The target is the quercetin 2,3-dioxygenase C-terminal cupin domain-containing protein, from Bacteria: MVPDREGIAPRYEQKTFPDADKRGRLRLVGSSDGRDGSVVIHQDVELFAAILNAGEQVTLPLSTGRKAWLQVVRGTVAMNGQELDVGDGAAIEGEPTLTATAKVDGTEILVFDLP
The binder is an antibody Fv, a heavy and a light chain, and its starting sequences are: VH: DVQLQESGPSLVKPSQTLSLTCSVTGDSIKNKGWSWIRKFPGNRLEYMGYVSIAGNPEYNPSLKSRISITRDTSKNQYYLDLNSVTTEDTATYYCANKTGTYWGQGTLVTVSA VL: DIVLTQSPATLSVTPGNSVSLSCRASQSIDNFLHWYQQKSHESPRLLIKYATTRLSGIPSRFSGSGSGTDFTLSINSVETEDFGMYFCQQALKRLRTFGGGTKLEIK

Computed backbone of the complex, before any changes:
Amino acid sequence: MVPDREGIAPRYEQKTFPDADKRGRLRLVGSSDGRDGSVVIHQDVELFAAILNAGEQVTLPLSTGRKAWLQVVRGTVAMNGQELDVGDGAAIEGEPTLTATAKVDGTEILVFDLP
Amino acid sequence: DVQLQESGPSLVKPSQTLSLTCSVTGDSIKNKGWSWIRKFPGNRLEYMGYVSIAGNPEYNPSLKSRISITRDTSKNQYYLDLNSVTTEDTATYYCANKTGTYWGQGTLVTVSA
Amino acid sequence: DIVLTQSPATLSVTPGNSVSLSCRASQSIDNFLHWYQQKSHESPRLLIKYATTRLSGIPSRFSGSGSGTDFTLSINSVETEDFGMYFCQQALKRLRTFGGGTKLEIK
Repeated sequence: MVPDREGIAPRYEQKTFPDADKRGRLRLVGSSDGRDGSVVIHQDVELFAAILNAGEQVTLPLSTGRKAWLQVVRGTVAMNGQELDVGDGAAIEGEPTLTATAKVDGTEILVFDLP
Repeated sequence: DVQLQESGPSLVKPSQTLSLTCSVTGDSIKNKGWSWIRKFPGNRLEYMGYVSIAGNPEYNPSLKSRISITRDTSKNQYYLDLNSVTTEDTATYYCANKTGTYWGQGTLVTVSA
Repeated sequence: DIVLTQSPATLSVTPGNSVSLSCRASQSIDNFLHWYQQKSHESPRLLIKYATTRLSGIPSRFSGSGSGTDFTLSINSVETEDFGMYFCQQALKRLRTFGGGTKLEIK
């Protein structure tokens, strides 16, 4: 569950990130300092987006003490042993890595790296 | 592998509550969303609702106010309660994971005086 | 609410012939449509997910096509084991809905 925290998702949507940058990988689209062309978020959060075809996998290493939240925008994802359907979200805590594998072409996810 | 088994009464009287249990083996129920579906005489399927991977339910509007879907992660079970049944609720009831790859065998429930 | 209309309601076929089953959605559901088979006294079986993707173990004579509002399940060279009910289901929304079904029966 990652609510609309001070409009993070709307601010991401206001800036265009080419699909090619998000295909098969997690693209940083929001950060506290705007690194790598990401949208500046005034919170201790990093936001990633990916567009995945069936069988494609992405990973996000997590620093000690940080959490992650994965939100399925479209499609179906297996994440760390969990089956996530459209509209689902799930948290990862206390693990060194978030691993997500798409189950259908055109799967779209958002991943939040959180304190 | 993942297996699902429905259990509960086969006969329920009108106005009572129909209560069914789905027992899941081969995976933790925390790892998936879970649905209830029923098949009426005449071969029509109705999606009744689900409980999400986060434990949040959502119900078919035609059944709202009468339906409850809950889960017990310690027993690895999830449940259907359907209140105020009528003979029109006579059906075969199935549990399934939300993506539809695993189904129970189904249990026929007859609502009759 | 998304309504799925399946046609025909009943389809009689001689084994060895090919058939097509139709599912029409009341609004666009992109490719978020599943096909299920249900034989007598069995649970539904997912055949095709996301309009075109056949599940592992499903015979290659089954195929799905379409997008948007019009979808087709094709069975090439029907076998006697294929007789039964076929249902489409939309998976665009968290709450699924099913079509009314097509009964495939021996001619």

Residues are numbered sequentially along each chain, so antibody numbering schemes do not apply. The site on the target centers on the strand residues Gln82 to Asp85 and the turn that follows, Val86 to Gly89. It is rich in acid (Glu83, Asp85, Asp88), with Arg74 off to one side and greasy patches at Leu84 and Val86. At the start, heavy Lys98 and light Arg96 both pair with target Asp85, while light Asp30 pairs with target Arg74. Every structure and every verdict below is computed, not measured.

What happens with threonine in place of Arg96, in the third CDR loop of the light chain? The mutant underperforms in silico by a wide margin, and the best design so far is still the start. Arg96 forms a salt bridge with target Asp85. Threonine carries no charge to replace it, which probably matters here, and the model no longer settles on a way to dock.

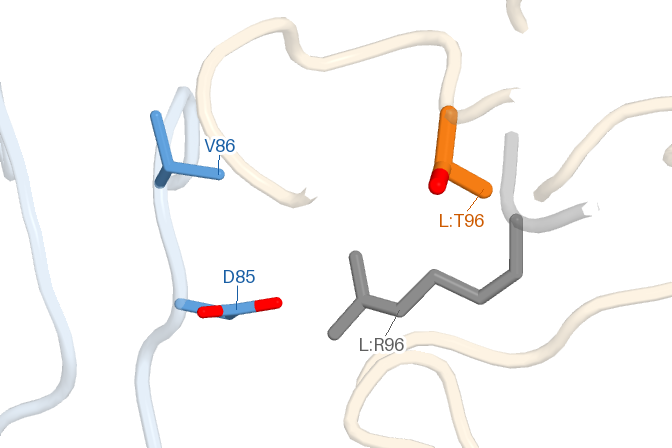
Light threonine in place of Arg96, old side chain gray and new one orange, near target Asp85 and Val86 in blue. Dashes in these pictures mark polar contacts in a single prediction; a bond that most other predictions lack is treated as absent in the text.

How does aspartate in place of Gly33 fare, in the first CDR loop of the heavy chain? This mutation is expected to reduce affinity sharply, so the start is kept. Gly33 only grazes target Glu83. A plausible reason for the drop is that aspartate brings negative charge close to an acid; the mutant's placement on the target is uncertain.

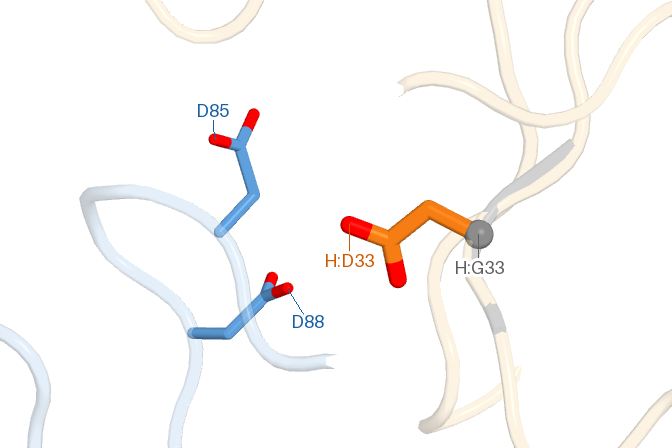
Heavy aspartate in place of Gly33, laid onto the earlier design's pose, with target Asp85 and Asp88.

Two positions earlier in that loop, what does aspartate do in place of heavy Asn31? It underperforms in silico, again by a lot, and is not carried forward. Asn31 rests against target Gln82, and its backbone hydrogen-bonds with the backbone of Glu83. Aspartate is nearly the same size but charged, so repulsion from Glu83 may be the trouble. No reliable docking emerges for it.

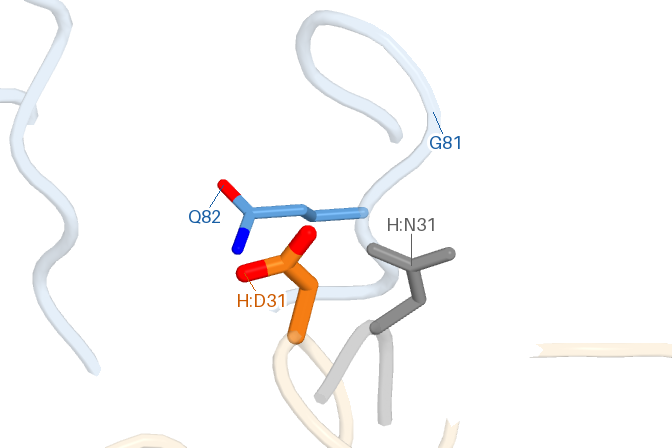
Heavy aspartate in place of Asn31, laid onto the earlier design's pose, with target Gly81 and Gln82.

And if the replacement for heavy Asn31 is leucine, with no charge at all? Its predicted affinity is lower too, plainly though less drastically, and the start remains the best design so far. The asparagine's contacts with Gln82 and Glu83 cannot be traced in the mutant, whose pose is unsure. Leucine gives up the polar amide beside polar Gln82, a likely cost.

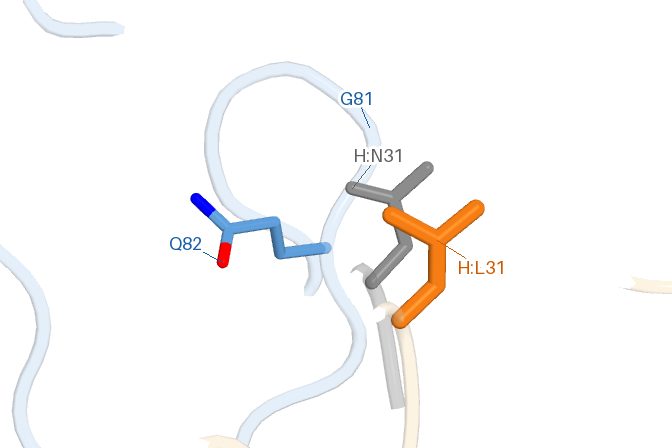
Heavy leucine in place of Asn31, with target Gly81 and Gln82.

Does tyrosine suit the third light-chain CDR loop in place of Leu92? The mutant underperforms in silico, by a clear but not extreme margin, and is set aside. Leu92 makes only slight contact with target Val86, and the tyrosine version has no dependable pose to compare. The contacts do not explain this result.

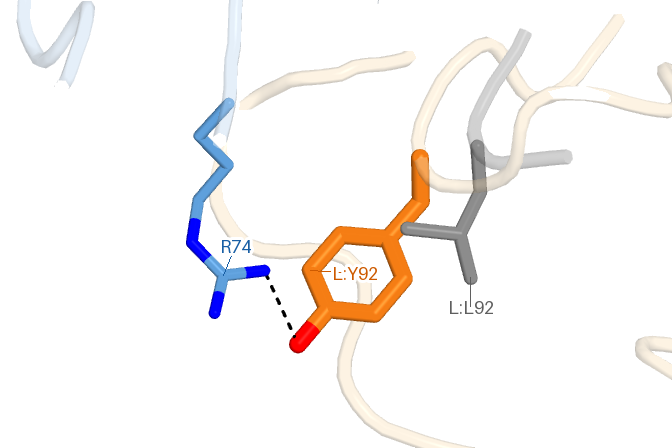
Light tyrosine in place of Leu92, with target Arg74.

What does a very small change do: alanine in place of Ser52, in the second CDR loop of the heavy chain? It outperforms in silico by a wide margin and becomes the best design so far. Ser52 only brushes target Asp88, and Ala52 only brushes Gly87 and Asp88.

The larger changes are nearby. The backbone of heavy Ile53 now hydrogen-bonds to Asp88, heavy Ala54 rests on Trp69, and heavy Lys98 hydrogen-bonds to the backbone of Val86. In exchange, the contacts of heavy Asn31 and Lys32 with Glu83 go, as does Ile53's packing on Gln82. The gain therefore seems to come from a resettled interface rather than from alanine's own touch.

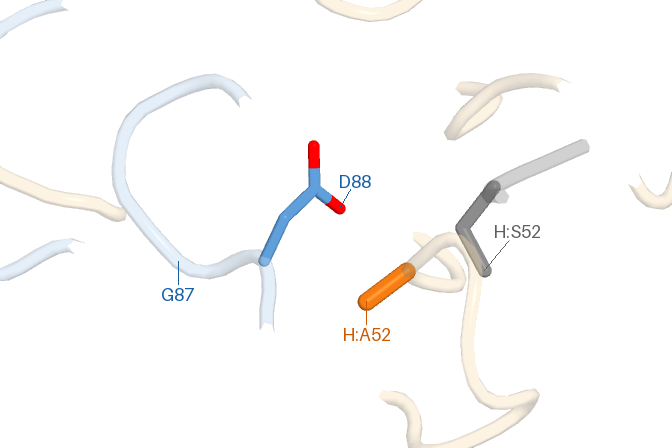
Heavy alanine in place of Ser52, with target Gly87 and Asp88.

Next door, can tryptophan stand in place of heavy Ile53? This mutation is expected to reduce affinity greatly, and the Ala52 design stays in front. Ile53 packs on target Asp88 and hydrogen-bonds to it through its backbone. Tryptophan is much bulkier and may not fit, since the model finds no trustworthy arrangement for it.

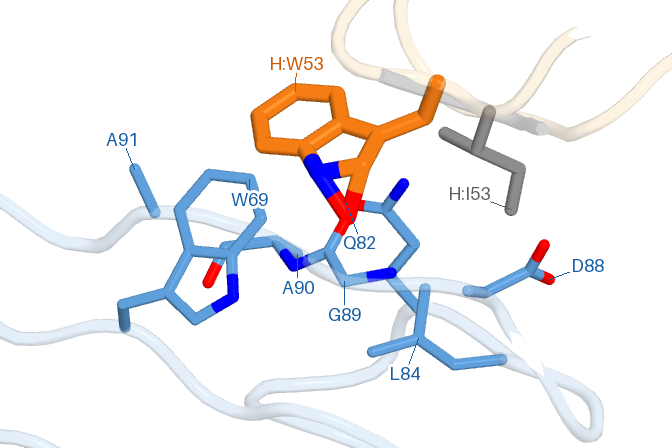
Heavy tryptophan in place of Ile53, with target Trp69, Gln82, Leu84, Asp88, Gly89, Ala90 and Ala91.

In the third light-chain loop, what does tryptophan do in place of Ala91? The mutant underperforms in silico, and heavily, so it is dropped. Yet Trp91 packs on target Val86, where Ala91 merely grazed it, and heavy Lys98 gains a salt bridge with Asp88.

Against that, heavy Ile53 loses its backbone hydrogen bond to Asp88, heavy Thr99 its packing on Asp85, and light Leu92 its packing on Arg74. The large ring probably pushes its neighbors out of place.

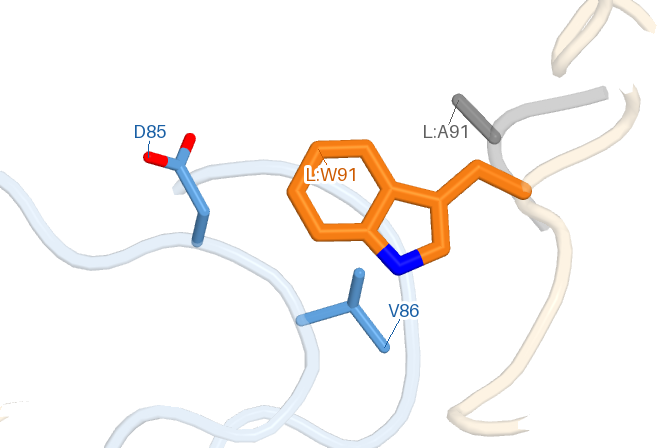
Light tryptophan in place of Ala91, with target Asp85 and Val86.

How does tyrosine do in place of Asp30, in the first light-chain CDR loop? It is expected to reduce affinity by a large amount, and the best design so far does not change. Asp30 lies at the edge of contact with target Arg74. Tyrosine removes the negative charge near that arginine, a likely loss, and its own placement is unresolved.

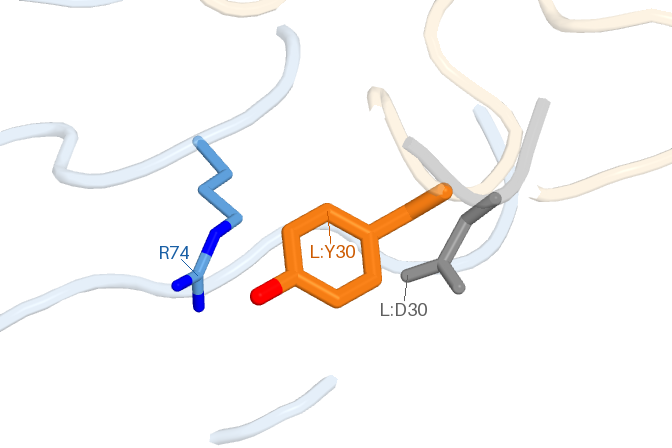
Light tyrosine in place of Asp30, with target Arg74.

And one step along, tyrosine in place of light Asn31? This mutant also falls far behind in silico, and Asn31 stays. The asparagine has only slight contact with target Val104 and Asp105. Tyrosine's extra bulk may be hard to house there, though with no clear pose this remains a guess.

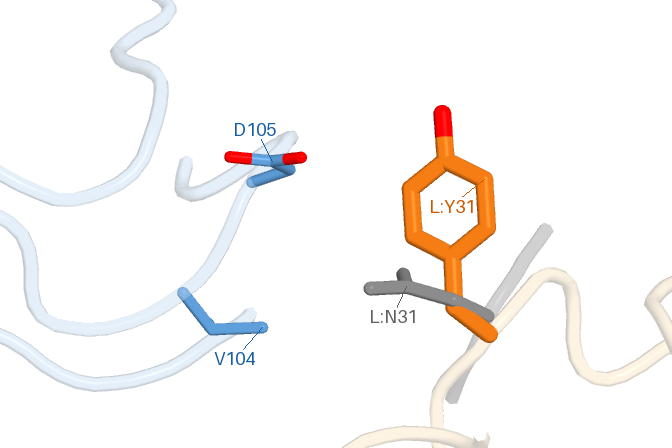
Light tyrosine in place of Asn31, with target Val104 and Asp105.

Back in the second heavy-chain loop, what does tyrosine bring in place of Asn56? It outperforms in silico by a plain margin and is carried forward, on top of Ala52. Asn56 barely meets target Gly87. Tyr56 packs on Val2 and Trp69, and hydrogen-bonds to Gln71 and to the backbone of Gly87 and Gly89.

Heavy Ile53 also regains its packing on Gln82. A large aromatic side chain with a polar tip seems well matched to this mixed patch.

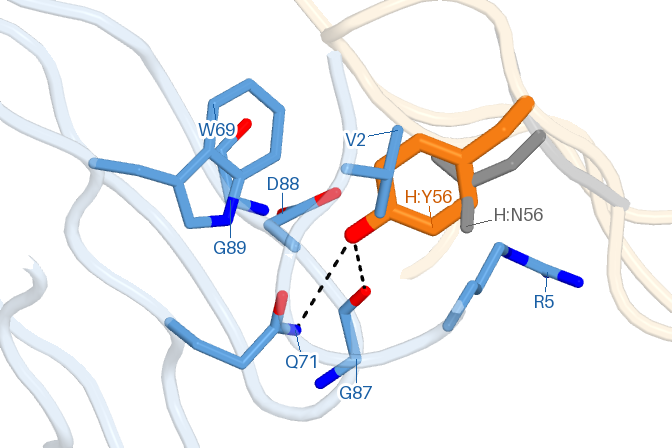
Heavy tyrosine in place of Asn56, with target Val2, Arg5, Trp69, Gln71, Gly87, Asp88 and Gly89.

What if light Leu92 gives way to glutamate? The mutation is expected to enhance affinity, clearly though not hugely, and this mutant is now the best design so far. Leu92 packs on target Arg74. Glu92 keeps that packing and adds a salt bridge, so opposite charge is the natural explanation.

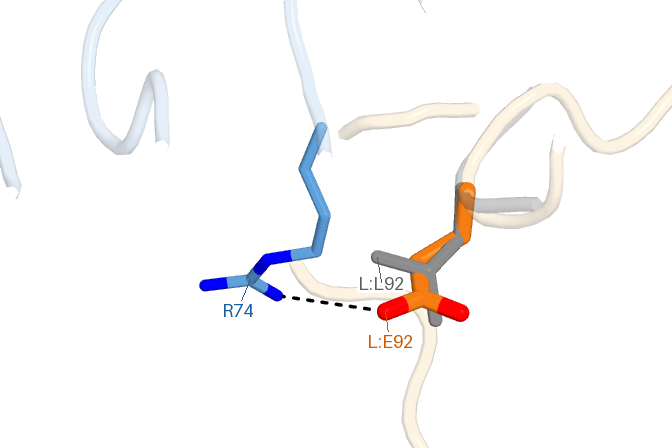
Light glutamate in place of Leu92, with target Arg74.

Is leucine an adequate substitute in place of Phe32, in the first light-chain loop? It underperforms in silico by a wide margin, and Phe32 is retained. Phe32 packs on target Arg74 and Gly75; Leu32 keeps only Arg74.

Across the interface, heavy Ile53 loses its packing on Gln82 and its backbone hydrogen bond to Asp88, and heavy Tyr56 comes off Trp69. The smaller, non-aromatic side chain probably fills this spot less well.

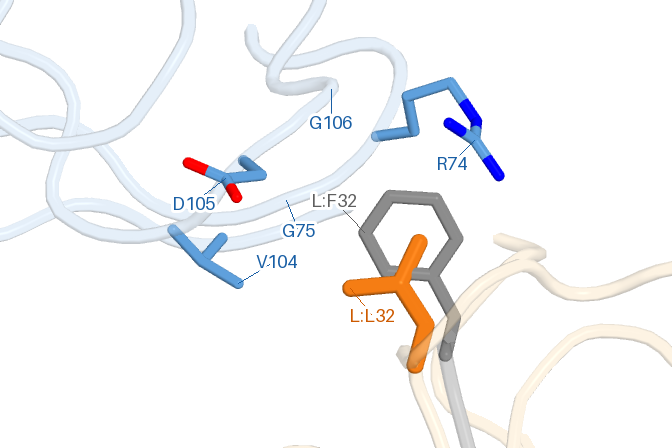
Light leucine in place of Phe32, with target Arg74, Gly75, Val104, Asp105 and Gly106.

With Glu92 now present, what does tyrosine do in place of light Asp30? The mutant roughly matches the best design so far, which is left unchanged. Asp30's salt bridge with target Arg74 shrinks to a light touch, light Lys93 comes near the same arginine, and light Arg94 loses its salt bridge with Asp4.

Glu92 loses its packing on Arg74 but keeps its salt bridge, which may be why losing Asp30's charge costs little here.

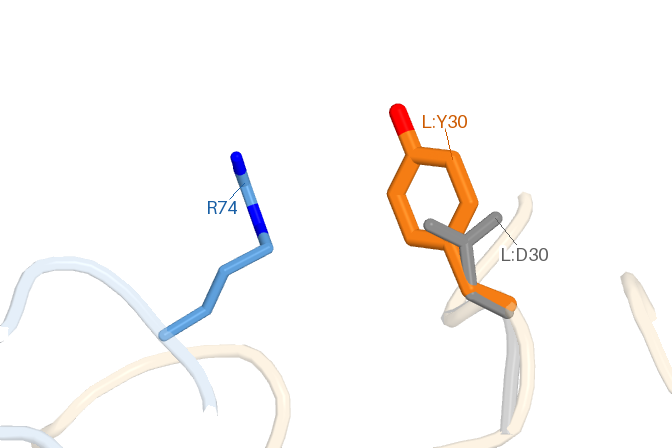
Light tyrosine in place of Asp30 in the later design, with target Arg74.

What about leucine in place of heavy Pro57, beside Tyr56? Predicted affinity falls steeply, and the proline stays. Pro57 just reaches target Arg5, while Leu57 has no lasting contact.

Light Arg96 gains a hydrogen bond to the backbone of Val86, but heavy Ile53 leaves Leu84, and heavy Tyr56 loses both its packing on Val2 and its hydrogen bond to Gln71. The harm appears to be indirect, through these neighbors.

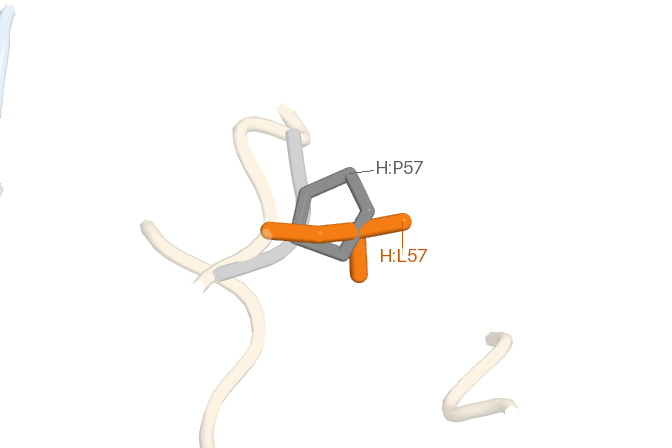
Heavy leucine in place of Pro57, with no target residue close enough to be drawn.

Can heavy Ile53 be trimmed to valine? In silico the two come out level, so isoleucine is kept. Ile53 packs on target Gln82, Leu84 and Asp88. Val53 gives up Gln82 but holds the other two, along with the backbone hydrogen bond to Asp88.

Heavy Asn31 gains a backbone hydrogen bond to Gln82, while heavy Ala54 leaves Trp69. Valine is only slightly smaller, which may explain the small effect.

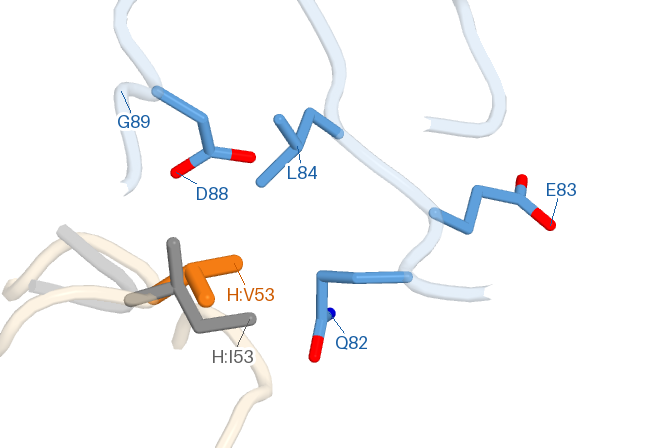
Heavy valine in place of Ile53, with target Gln82, Glu83, Leu84, Asp88 and Gly89.

Does asparagine change much in place of light Arg94? Hardly: the predicted affinity is about the same, and the arginine remains. Arg94 has a salt bridge with target Asp4, but it also sits near the like charge of Arg5, and it packs on Val86 and Gly87.

Asn94 keeps Gly87 and hydrogen-bonds to its backbone. Losing an attraction and a repulsion together may roughly cancel out.

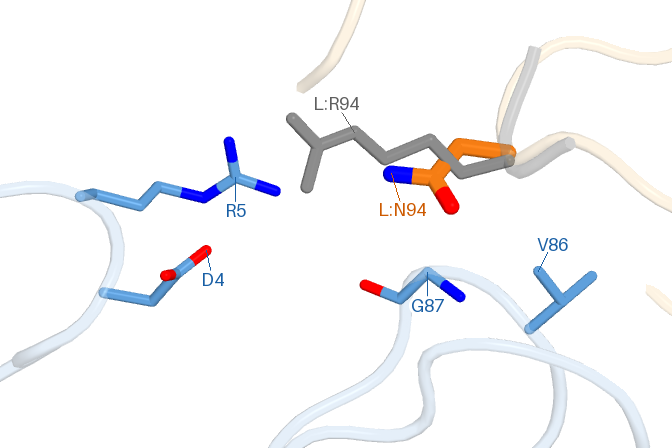
Light asparagine in place of Arg94, with target Asp4, Arg5, Val86 and Gly87.

And tyrosine in place of light Ala91? This mutant underperforms in silico, plainly, and is not adopted. Tyr91 hydrogen-bonds to target Asp85 and packs on it and on Val86, and light Arg96 gains a hydrogen bond to the backbone of Val86.

But heavy Ile53 loses Gln82, and heavy Tyr56 loses Trp69 and its hydrogen bond to the backbone of Gly89. As with tryptophan, added size here probably disturbs contacts elsewhere.

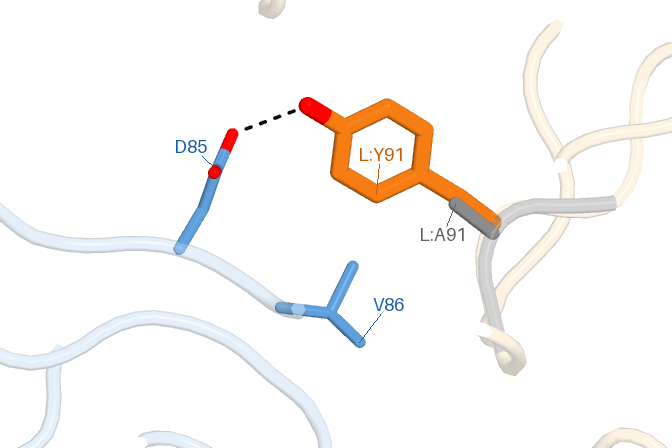
Light tyrosine in place of Ala91, with target Asp85 and Val86.

The overall best design carries heavy Ala52, heavy Tyr56 and light Glu92, and is predicted to be far better than the start: VH: DVQLQESGPSLVKPSQTLSLTCSVTGDSIKNKGWSWIRKFPGNRLEYMGYVAIAGYPEYNPSLKSRISITRDTSKNQYYLDLNSVTTEDTATYYCANKTGTYWGQGTLVTVSA VL: DIVLTQSPATLSVTPGNSVSLSCRASQSIDNFLHWYQQKSHESPRLLIKYATTRLSGIPSRFSGSGSGTDFTLSINSVETEDFGMYFCQQAEKRLRTFGGGTKLEIK

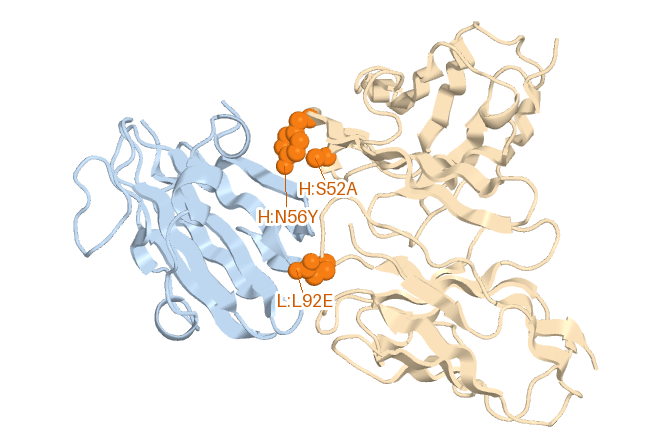
The whole final complex, target pale blue and binder pale orange, with the side chains that differ from the start as orange spheres.

What does this target want from a binder? The predictions favor positive charge facing its acidic center. Light Arg96 pairs with Asp85, and threonine there does badly. Heavy Lys98 reaches Asp85 and Asp88 in the final model, though no mutation tests it. Arg74 calls for the opposite: glutamate at light 92 does better than leucine, and tyrosine there does worse. An acid at light 30 seems to matter more before Glu92 arrives than after, although Tyr56 also arrives between those two tests.

The second heavy-chain loop favors a medium-sized aliphatic residue at 53, where isoleucine and valine come out level and tryptophan fails. It also favors tyrosine at 56, reaching Trp69, Gln71 and the glycines, with alanine at 52 and proline at 57. On the light chain, phenylalanine is preferred over leucine at 32, while position 94 tolerates either arginine or asparagine.

The predictions advise against adding acid near Glu83, at heavy 31 or 33, and against large aromatics at light 91, even when they gain contacts of their own. Heavy Asn31 and light Asn31 are also best left alone, for reasons the models leave less certain. Several of the poorer mutants have no reliable pose, so their explanations are the weakest, and whether any of these designs binds remains unknown.